Substitutions in a nanobody against a bacterial nuclear transport factor 2 family protein

The target was a bacterial nuclear transport factor 2 family protein: MKLKTILTLAVLCFTLTSVTTAQQSDDHEAVRQAVLDYVEGIYEVQPDRIERSVSRELAKVGYWREKDGGTYSESRMSFEQLVEVAKNWNKKGRVDPKTALKEVVIYEIVDQTATVKLRAHWGIDYMHLAKKEGKWLIMNVLWQSPPPQDVK

The starting nanobody was: QVQLVESGGGLVQAGGSLRLSCAASGFTKKIEVMAWFRRAPGKEREFVAAINLRLGSTYYADSVKGRFTISRDHAKNTVSLQMNSLRPEDTAVYYCAALKIVLPYSDLIDFVSYWGQGTRVTVSA

In silico complex, binder last:
Amino acid sequence: MKLKTILTLAVLCFTLTSVTTAQQSDDHEAVRQAVLDYVEGIYEVQPDRIERSVSRELAKVGYWREKDGGTYSESRMSFEQLVEVAKNWNKKGRVDPKTALKEVVIYEIVDQTATVKLRAHWGIDYMHLAKKEGKWLIMNVLWQSPPPQDVK
Amino acid sequence: QVQLVESGGGLVQAGGSLRLSCAASGFTKKIEVMAWFRRAPGKEREFVAAINLRLGSTYYADSVKGRFTISRDHAKNTVSLQMNSLRPEDTAVYYCAALKIVLPYSDLIDFVSYWGQGTRVTVSA
Repeated sequence: MKLKTILTLAVLCFTLTSVTTAQQSDDHEAVRQAVLDYVEGIYEVQPDRIERSVSRELAKVGYWREKDGGTYSESRMSFEQLVEVAKNWNKKGRVDPKTALKEVVIYEIVDQTATVKLRAHWGIDYMHLAKKEGKWLIMNVLWQSPPPQDVK
Repeated sequence: QVQLVESGGGLVQAGGSLRLSCAASGFTKKIEVMAWFRRAPGKEREFVAAINLRLGSTYYADSVKGRFTISRDHAKNTVSLQMNSLRPEDTAVYYCAALKIVLPYSDLIDFVSYWGQGTRVTVSA
């Protein structure tokens, strides 16, 4: 285990680190793209982007208040209902897709699963994704309308 | 296929009351929300009230809150709108609506699956 052996181990370590970093970067981009397909599919009235980024077994639960700050309402939404949202929600162009909020924060990707937060026009979406047959899909969404803001 | 038939419209003096009813038939599909919309002369349809059929929760436009009450009779498959303290600005055609999806109420009009034909309410000064 002389100098040649040490150099061989260092090169192997470097190549393993490089491959892991590239895989992490590829997964990061794929997870980000799945979440962008979700939010942009709704903003841009493109339901096919929901169909390619969201699991057909979607579990989506949301809590919202209207503008008056009343009590929260609850909804549950299937994959098929989400596709209908993408077809109709912004059909009249009430929200400008070029300026609408679509902030994606990836908390963690652990090979087969990921945790993401999306901040969008309608509020905050917490998402879990899974890698299925080489594709990252949104498996569930827990969302709420924007929380109250203190005005002082 | 779902059909919605409104009744109970008419002429009433300001400060009076009316009760609208919406009879739904052919409900073999999952309707999740029933709502009332109205259209005043020369204006677009606007949201009035909604009820979540599973949870029973209700929501009202600010202009009618405290005066109007939406309710349902599950046994009769009907939804009602009790309208109290009526004002001339409440004059409109009132439409029953059924939706297959629960969304924030500002978004509902674009997701109505079935509309009734409307019932006219006129509130005289």

Nothing here was measured; every structure and outcome is a prediction.

The variant p.Ile101Val + p.Phe111Ile (numbered sequentially along the nanobody) greatly underperformed the starting design in silico, so the start remained the reference. Both residues lay in CDR3, where Ile101 had rested against target Gln81 and Phe111 had covered target Val85, Asn88 and Trp89. The variant could not be placed reliably on the target. Shrinking both side chains may have removed too much hydrophobic surface.

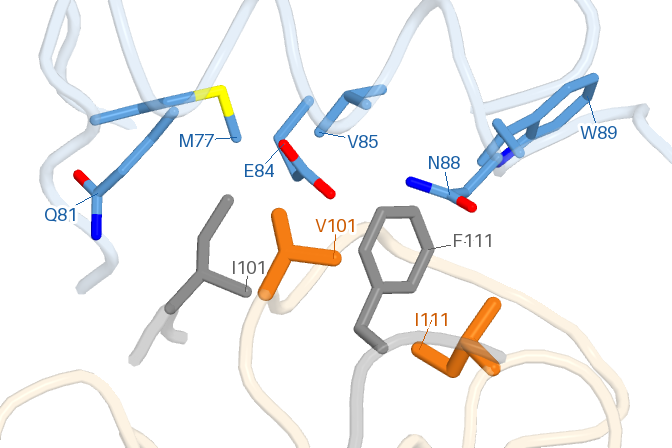
The p.Ile101Val + p.Phe111Ile sites, with old side chains gray, new ones orange, and target residues including Gln81, Val85, Asn88 and Trp89 blue. Here and below, any dashes link polar atoms that lie close in one sampled model; the discussion ignores those that don't recur across predictions.

With p.Asp110Tyr in CDR3, predicted affinity was essentially unchanged, and the reference stood. Asp110 had formed salt bridges with target Lys92 and Arg94, whereas tyrosine simply lay against Arg94. Binder Arg54 also lost both its salt bridge to target Glu74 and its unfavorable approach to target Arg76, so gains and losses may have cancelled.

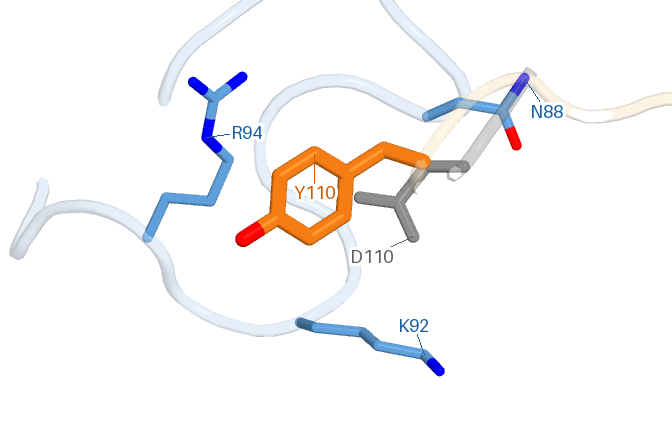
The p.Asp110Tyr site beside target Asn88, Lys92 and Arg94.

The CDR3 pair p.Lys100Asn + p.Tyr105Asn was expected to reduce affinity sharply. Lys100 had hydrogen-bonded through its backbone to target Gln81, and Tyr105 had done likewise to target Glu66 while also leaning against it. Asparagine could in principle keep both backbone bonds, but no dependable model of the complex emerged to show what had been lost.

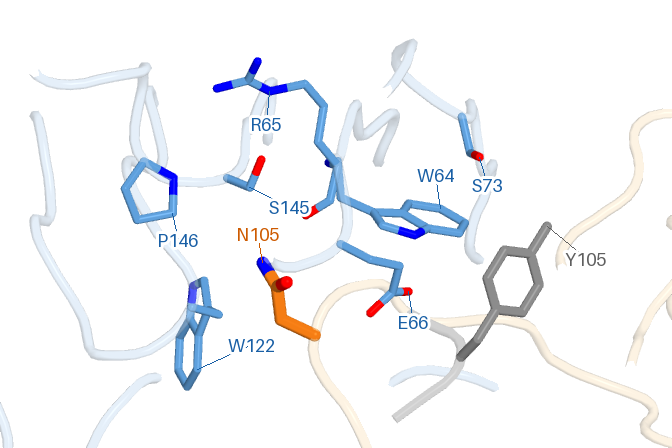
The p.Tyr105Asn site, with the variant laid onto the earlier design's pose, near target Trp64, Glu66 and Trp122.

The variant p.Asn52Ile + p.Lys100Tyr underperformed in silico. In CDR2, Asn52 had only grazed target Glu74, and isoleucine found no consistent partner. Tyr100 preserved the backbone hydrogen bond to target Gln81. These small differences did not explain the decline.

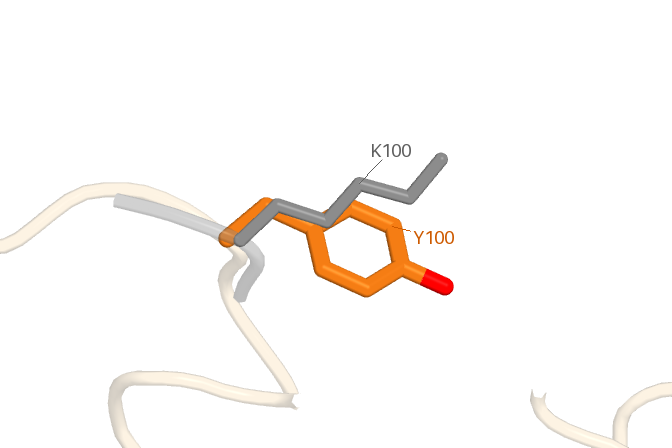
The p.Lys100Tyr site, with no target residue near enough to be drawn.

Combining p.Leu55Arg + p.Asp107Tyr was expected to enhance affinity greatly, and this variant became the reference. In CDR2, Leu55 had hardly reached target Glu74; arginine formed a salt bridge with it, while binder Arg54 gave up that bridge and its proximity to target Arg76. In CDR3, Asp107 had only brushed target Trp89, whereas tyrosine settled against both Trp89 and Arg94. Binder Ile101 also gained contact with target Met77. A cation facing a carboxylate and a ring facing an indole both made chemical sense, though this variant could not apportion the credit.

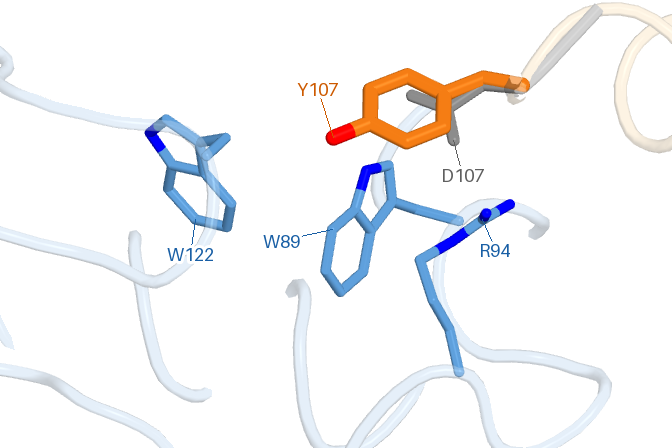
The p.Asp107Tyr site with target Trp89, Arg94 and Trp122.

Next, p.Tyr59Val + p.Ser106Arg outperformed the reference in silico and was carried forward. In the reference, Tyr59 of CDR2 had hydrogen-bonded to target Ser73; the smaller valine sat against target Glu66 instead. Ser106 of CDR3 had made glancing contacts with target Glu66 and Arg94, and arginine kept only the latter. The contacts offered no clear reason for the gain.

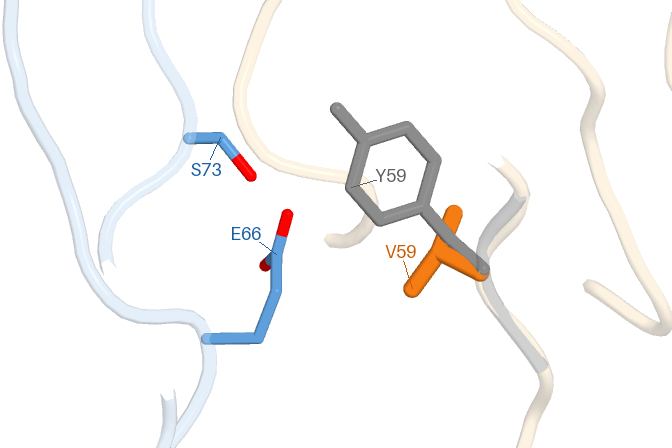
The p.Tyr59Val site with target Glu66 and Ser73.

The CDR3 substitutions p.Leu103Ile + p.Tyr107Phe were expected to reduce affinity. Leu103 had lightly touched target Trp64 and Met77, and isoleucine retained only the touch on Trp64. Phe107 stayed against target Trp89 but no longer leaned on Arg94. The tyrosine hydroxyl may have helped it reach that arginine, although the two substitutions were not separated.

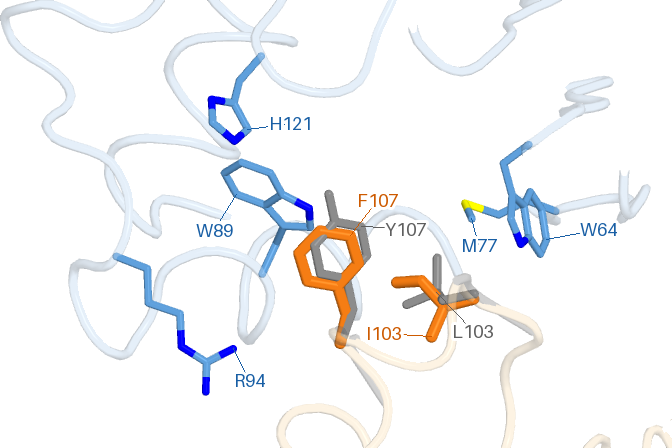
The p.Leu103Ile + p.Tyr107Phe sites among target Trp64, Met77, Trp89 and Arg94.

On its own, p.Phe111Leu outperformed the reference in silico and replaced it. Leucine kept the contacts with target Asn88 and Trp89 but released Val85, which binder Ile101 took up. Binder Leu103 now nestled against target Met77 and Trp143, while binder Asp110 lost its salt bridge to target Lys92. The smaller side chain plausibly let CDR3 fit more closely over this hydrophobic surface.

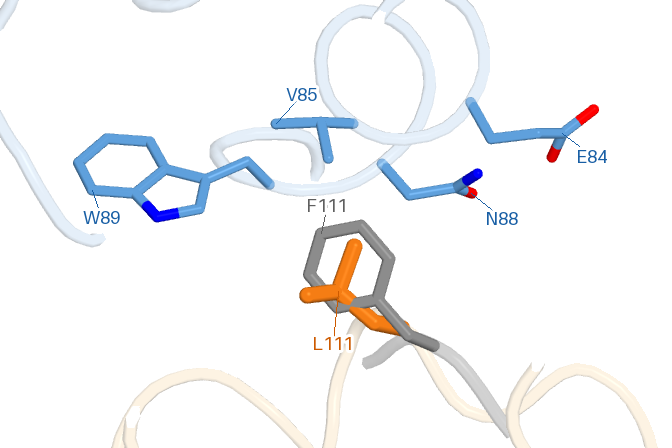
The p.Phe111Leu site with target Glu84, Val85, Asn88 and Trp89.

A large reduction in affinity was expected from p.Asp110Gln. In the reference, Asp110 had a salt bridge to target Arg94 and a backbone hydrogen bond to target Lys91. Glutamine turned to target Trp89, contacting it and bonding to its backbone, and binder Val102 gained a backbone hydrogen bond to target Ser75. These neutral contacts apparently could not replace a carboxylate seated against the basic loop.

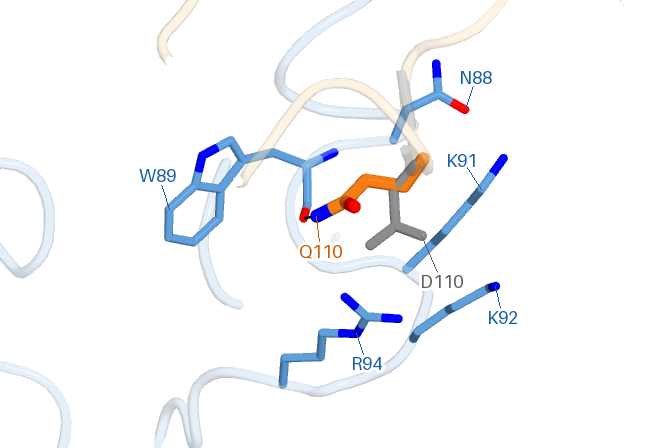
The p.Asp110Gln site near target Trp89, Lys91 and Arg94.

The variant p.Val102Tyr + p.Asp110Ile underperformed by a wide margin in silico. Val102 of CDR3 had fitted against target Trp64 and Ser75, and Asp110 had held target Lys91 and Arg94. No trustworthy pose was found. Tyrosine may have been too bulky, and isoleucine could not form a salt bridge, but either substitution might have been responsible.

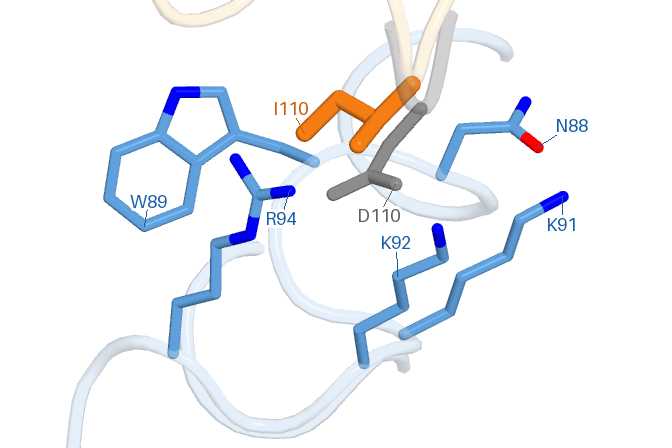
The p.Asp110Ile site near target Lys91, Lys92 and Arg94.

The reversion p.Tyr107Asp was expected to reduce affinity severely. Tyr107 had by now been lying against target Trp89 and Trp122, whereas aspartate made no lasting contact. The nanobody shifted, gaining some packing elsewhere but losing, among other contacts, the salt bridge from its framework Asp62 to target Lys67. This single substitution suggested that the ring helped anchor the pose and had contributed to the earlier gain.

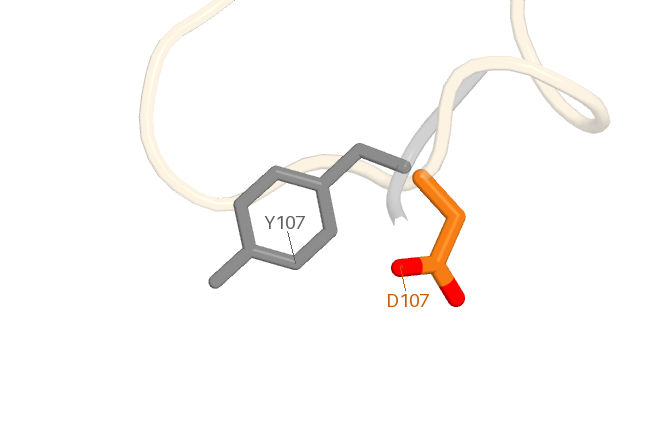
The p.Tyr107Asp site, with the old binder laid onto the new pose and no target residue close enough to draw.

In silico, p.Arg55Tyr + p.Asp110Glu underperformed the reference heavily. Tyr55 lost the salt bridge to target Glu74 and merely skimmed Arg76. Glu110 kept the bridge to target Arg94 but not the backbone bond to Lys91. Binder Tyr107 and Leu111 also came away from target Trp122 and Asn88, respectively. The missing cation, the longer acid or both could have accounted for the loss.

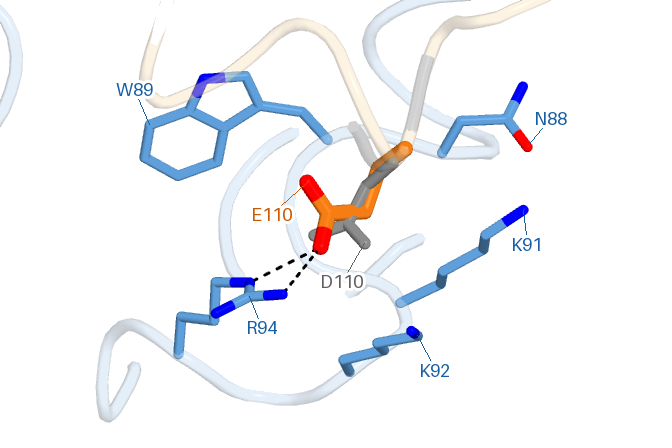
The p.Asp110Glu site beside target Asn88, Lys91 and Arg94.

For p.Arg55His + p.Pro104Met, the expectation was greatly reduced affinity. Arg55 had paired with target Glu74, and Pro104 of CDR3 had rested on target Trp64 and Trp143. The variant's placement was too uncertain to read contacts from. Histidine, being mostly neutral, would probably pair less well, and methionine would remove a rigid ring well suited to tryptophan faces.

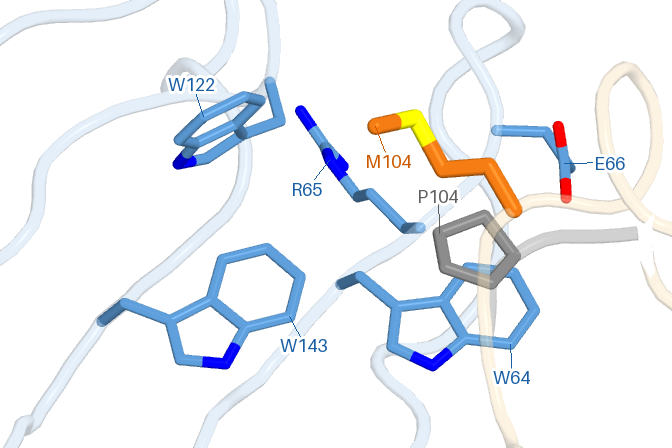
The p.Pro104Met site near target Trp64, Trp122 and Trp143.

The substitution p.Arg55Lys performed on a par with the reference in silico and was not adopted. Lysine maintained the salt bridge with target Glu74 and added a hydrogen bond to its backbone. Positive charge therefore seemed to matter more here than the particular shape of arginine.

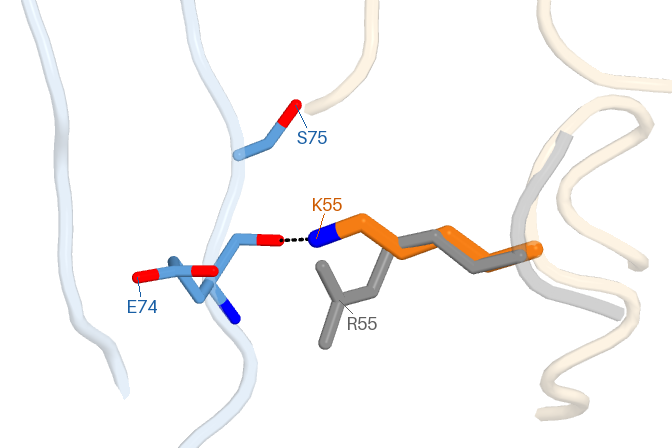
The p.Arg55Lys site with target Glu74 and Ser75.

The pair p.Leu103Ile + p.Tyr105Val left predicted affinity about level, and the reference was retained. Ile103 exchanged packing against target Met77 and Trp143 for faint contacts with Trp64, Val85 and Trp89. Val105 reproduced both the backbone bond and the packing with target Glu66, suggesting that this position did not require a ring. Binder Val59 and Asp110 lost their respective contacts with target Glu66 and Lys91, at no evident net cost.

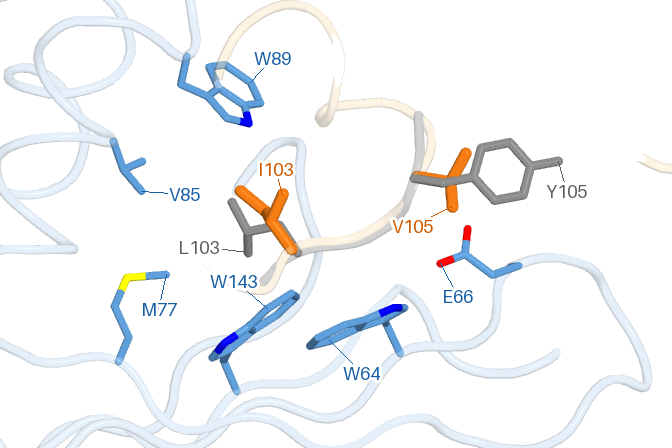
The p.Leu103Ile + p.Tyr105Val sites among target Trp64, Glu66, Met77 and Trp143.

The variant p.Ile101His + p.Val102Asn strongly underperformed in silico. His101 remained against target Gln81 and Val85 and added a hydrogen bond to Glu84. Asn102 stayed on target Trp64 and hydrogen-bonded to it, Ser73, Glu74 and Ser75. However, binder Pro104 left target Trp143, binder Asp110 lost target Lys91, and the framework charge pairs were rearranged. The new hydrogen bonds perhaps failed to repay these losses and the cost of stripping water from polar side chains.

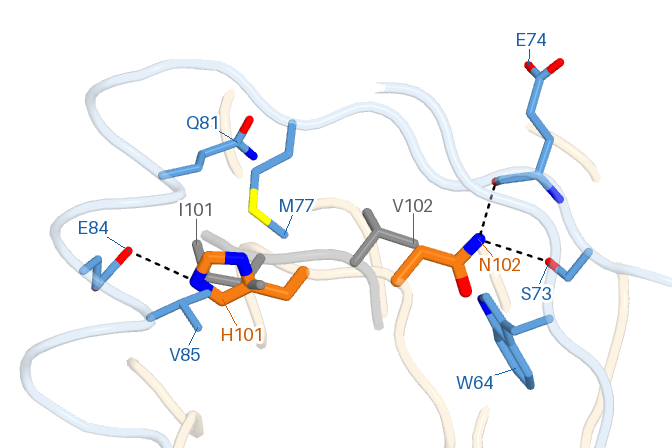
The p.Ile101His + p.Val102Asn sites with target Trp64, Ser73, Glu74, Gln81, Glu84 and Val85.

Introducing p.Tyr107Pro was expected to reduce affinity drastically. The contacts with target Trp89 and Trp122 disappeared, and proline met target Trp64 in a different binding pose. As with aspartate, losing the aromatic ring was a likely cause, possibly compounded by proline's constraint on the backbone.

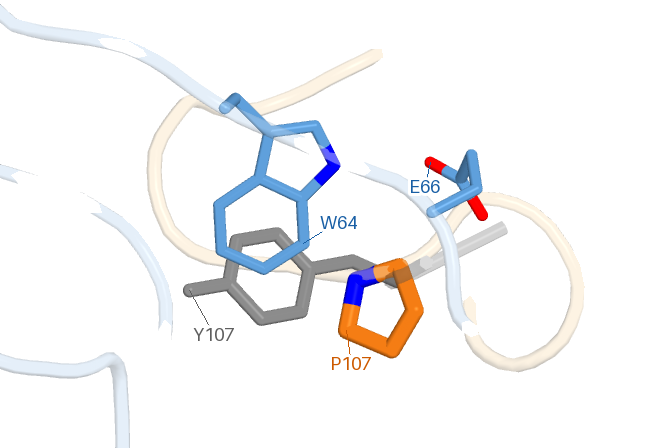
The p.Tyr107Pro site, with the old binder laid onto the new pose, near target Trp64 and Glu66.

With p.Ile101Tyr, the nanobody underperformed the reference by a large margin in silico. Ile101 had fitted against Gln81 and Val85 on the target's helix, and the variant yielded no convincing complex. That site may have had too little room for a phenol ring.

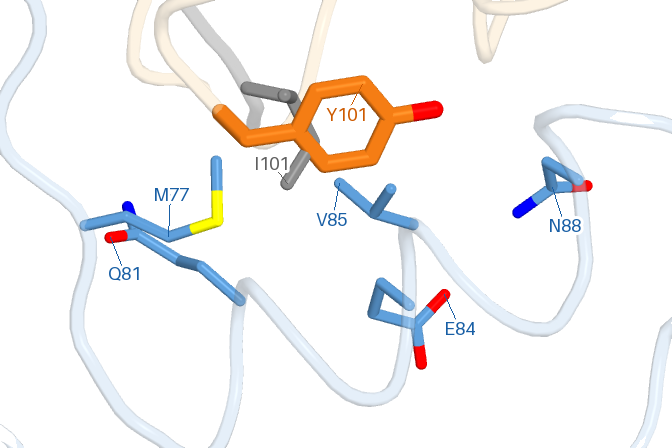
The p.Ile101Tyr site near target Met77, Gln81, Glu84 and Val85.

The best design overall carried p.Leu55Arg + p.Tyr59Val + p.Ser106Arg + p.Asp107Tyr + p.Phe111Leu. It far outperformed the start in silico, and its interface was modelled with confidence.

Its sequence was: QVQLVESGGGLVQAGGSLRLSCAASGFTKKIEVMAWFRRAPGKEREFVAAINLRRGSTVYADSVKGRFTISRDHAKNTVSLQMNSLRPEDTAVYYCAALKIVLPYRYLIDLVSYWGQGTRVTVSA

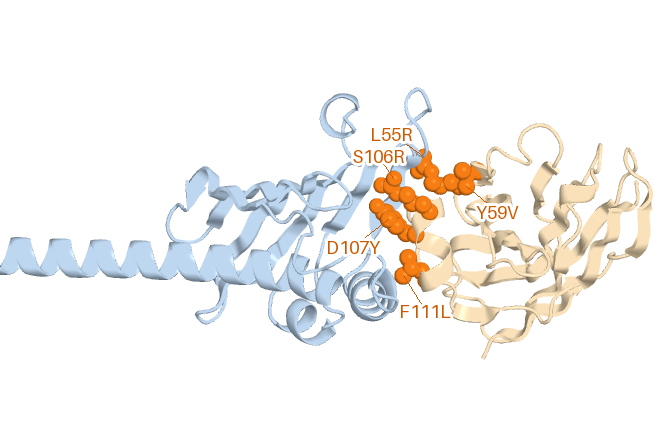
The whole final complex, with the target pale blue, the binder pale orange and the side chains that differ from the start as orange spheres.

Taken together, the predictions favored a largely hydrophobic CDR3 spread over the target's tryptophans and helix, with complementary charges around it. Binder position 107 did best with tyrosine against target Trp89 and Trp122. Compact nonpolar side chains filled the rest: Ile101 against target Gln81 and Val85, Val102 against Trp64 and Ser75, Leu103 against Met77 and Trp143, and Pro104 against Trp64 and Trp143. At 111, leucine was preferred to phenylalanine beside target Asn88 and Trp89. The favored charges were arginine or lysine at 55 for target Glu74 and aspartate at 110 for target Arg94, although tyrosine at 110 had been tolerated in the starting design. Binder positions 100 and 105 supplied backbone hydrogen bonds to target Gln81 and Glu66, while binder Val59 and Asp62 met target Glu66 and Lys67.

The predictions argued most directly against aspartate or proline at 107, glutamine at 110 and tyrosine at 101. With less certainty, because those substitutions came in pairs, they also disfavored removing the cation at 55, replacing Pro104, enlarging Val102 or making 101 and 102 polar, even when this added hydrogen bonds.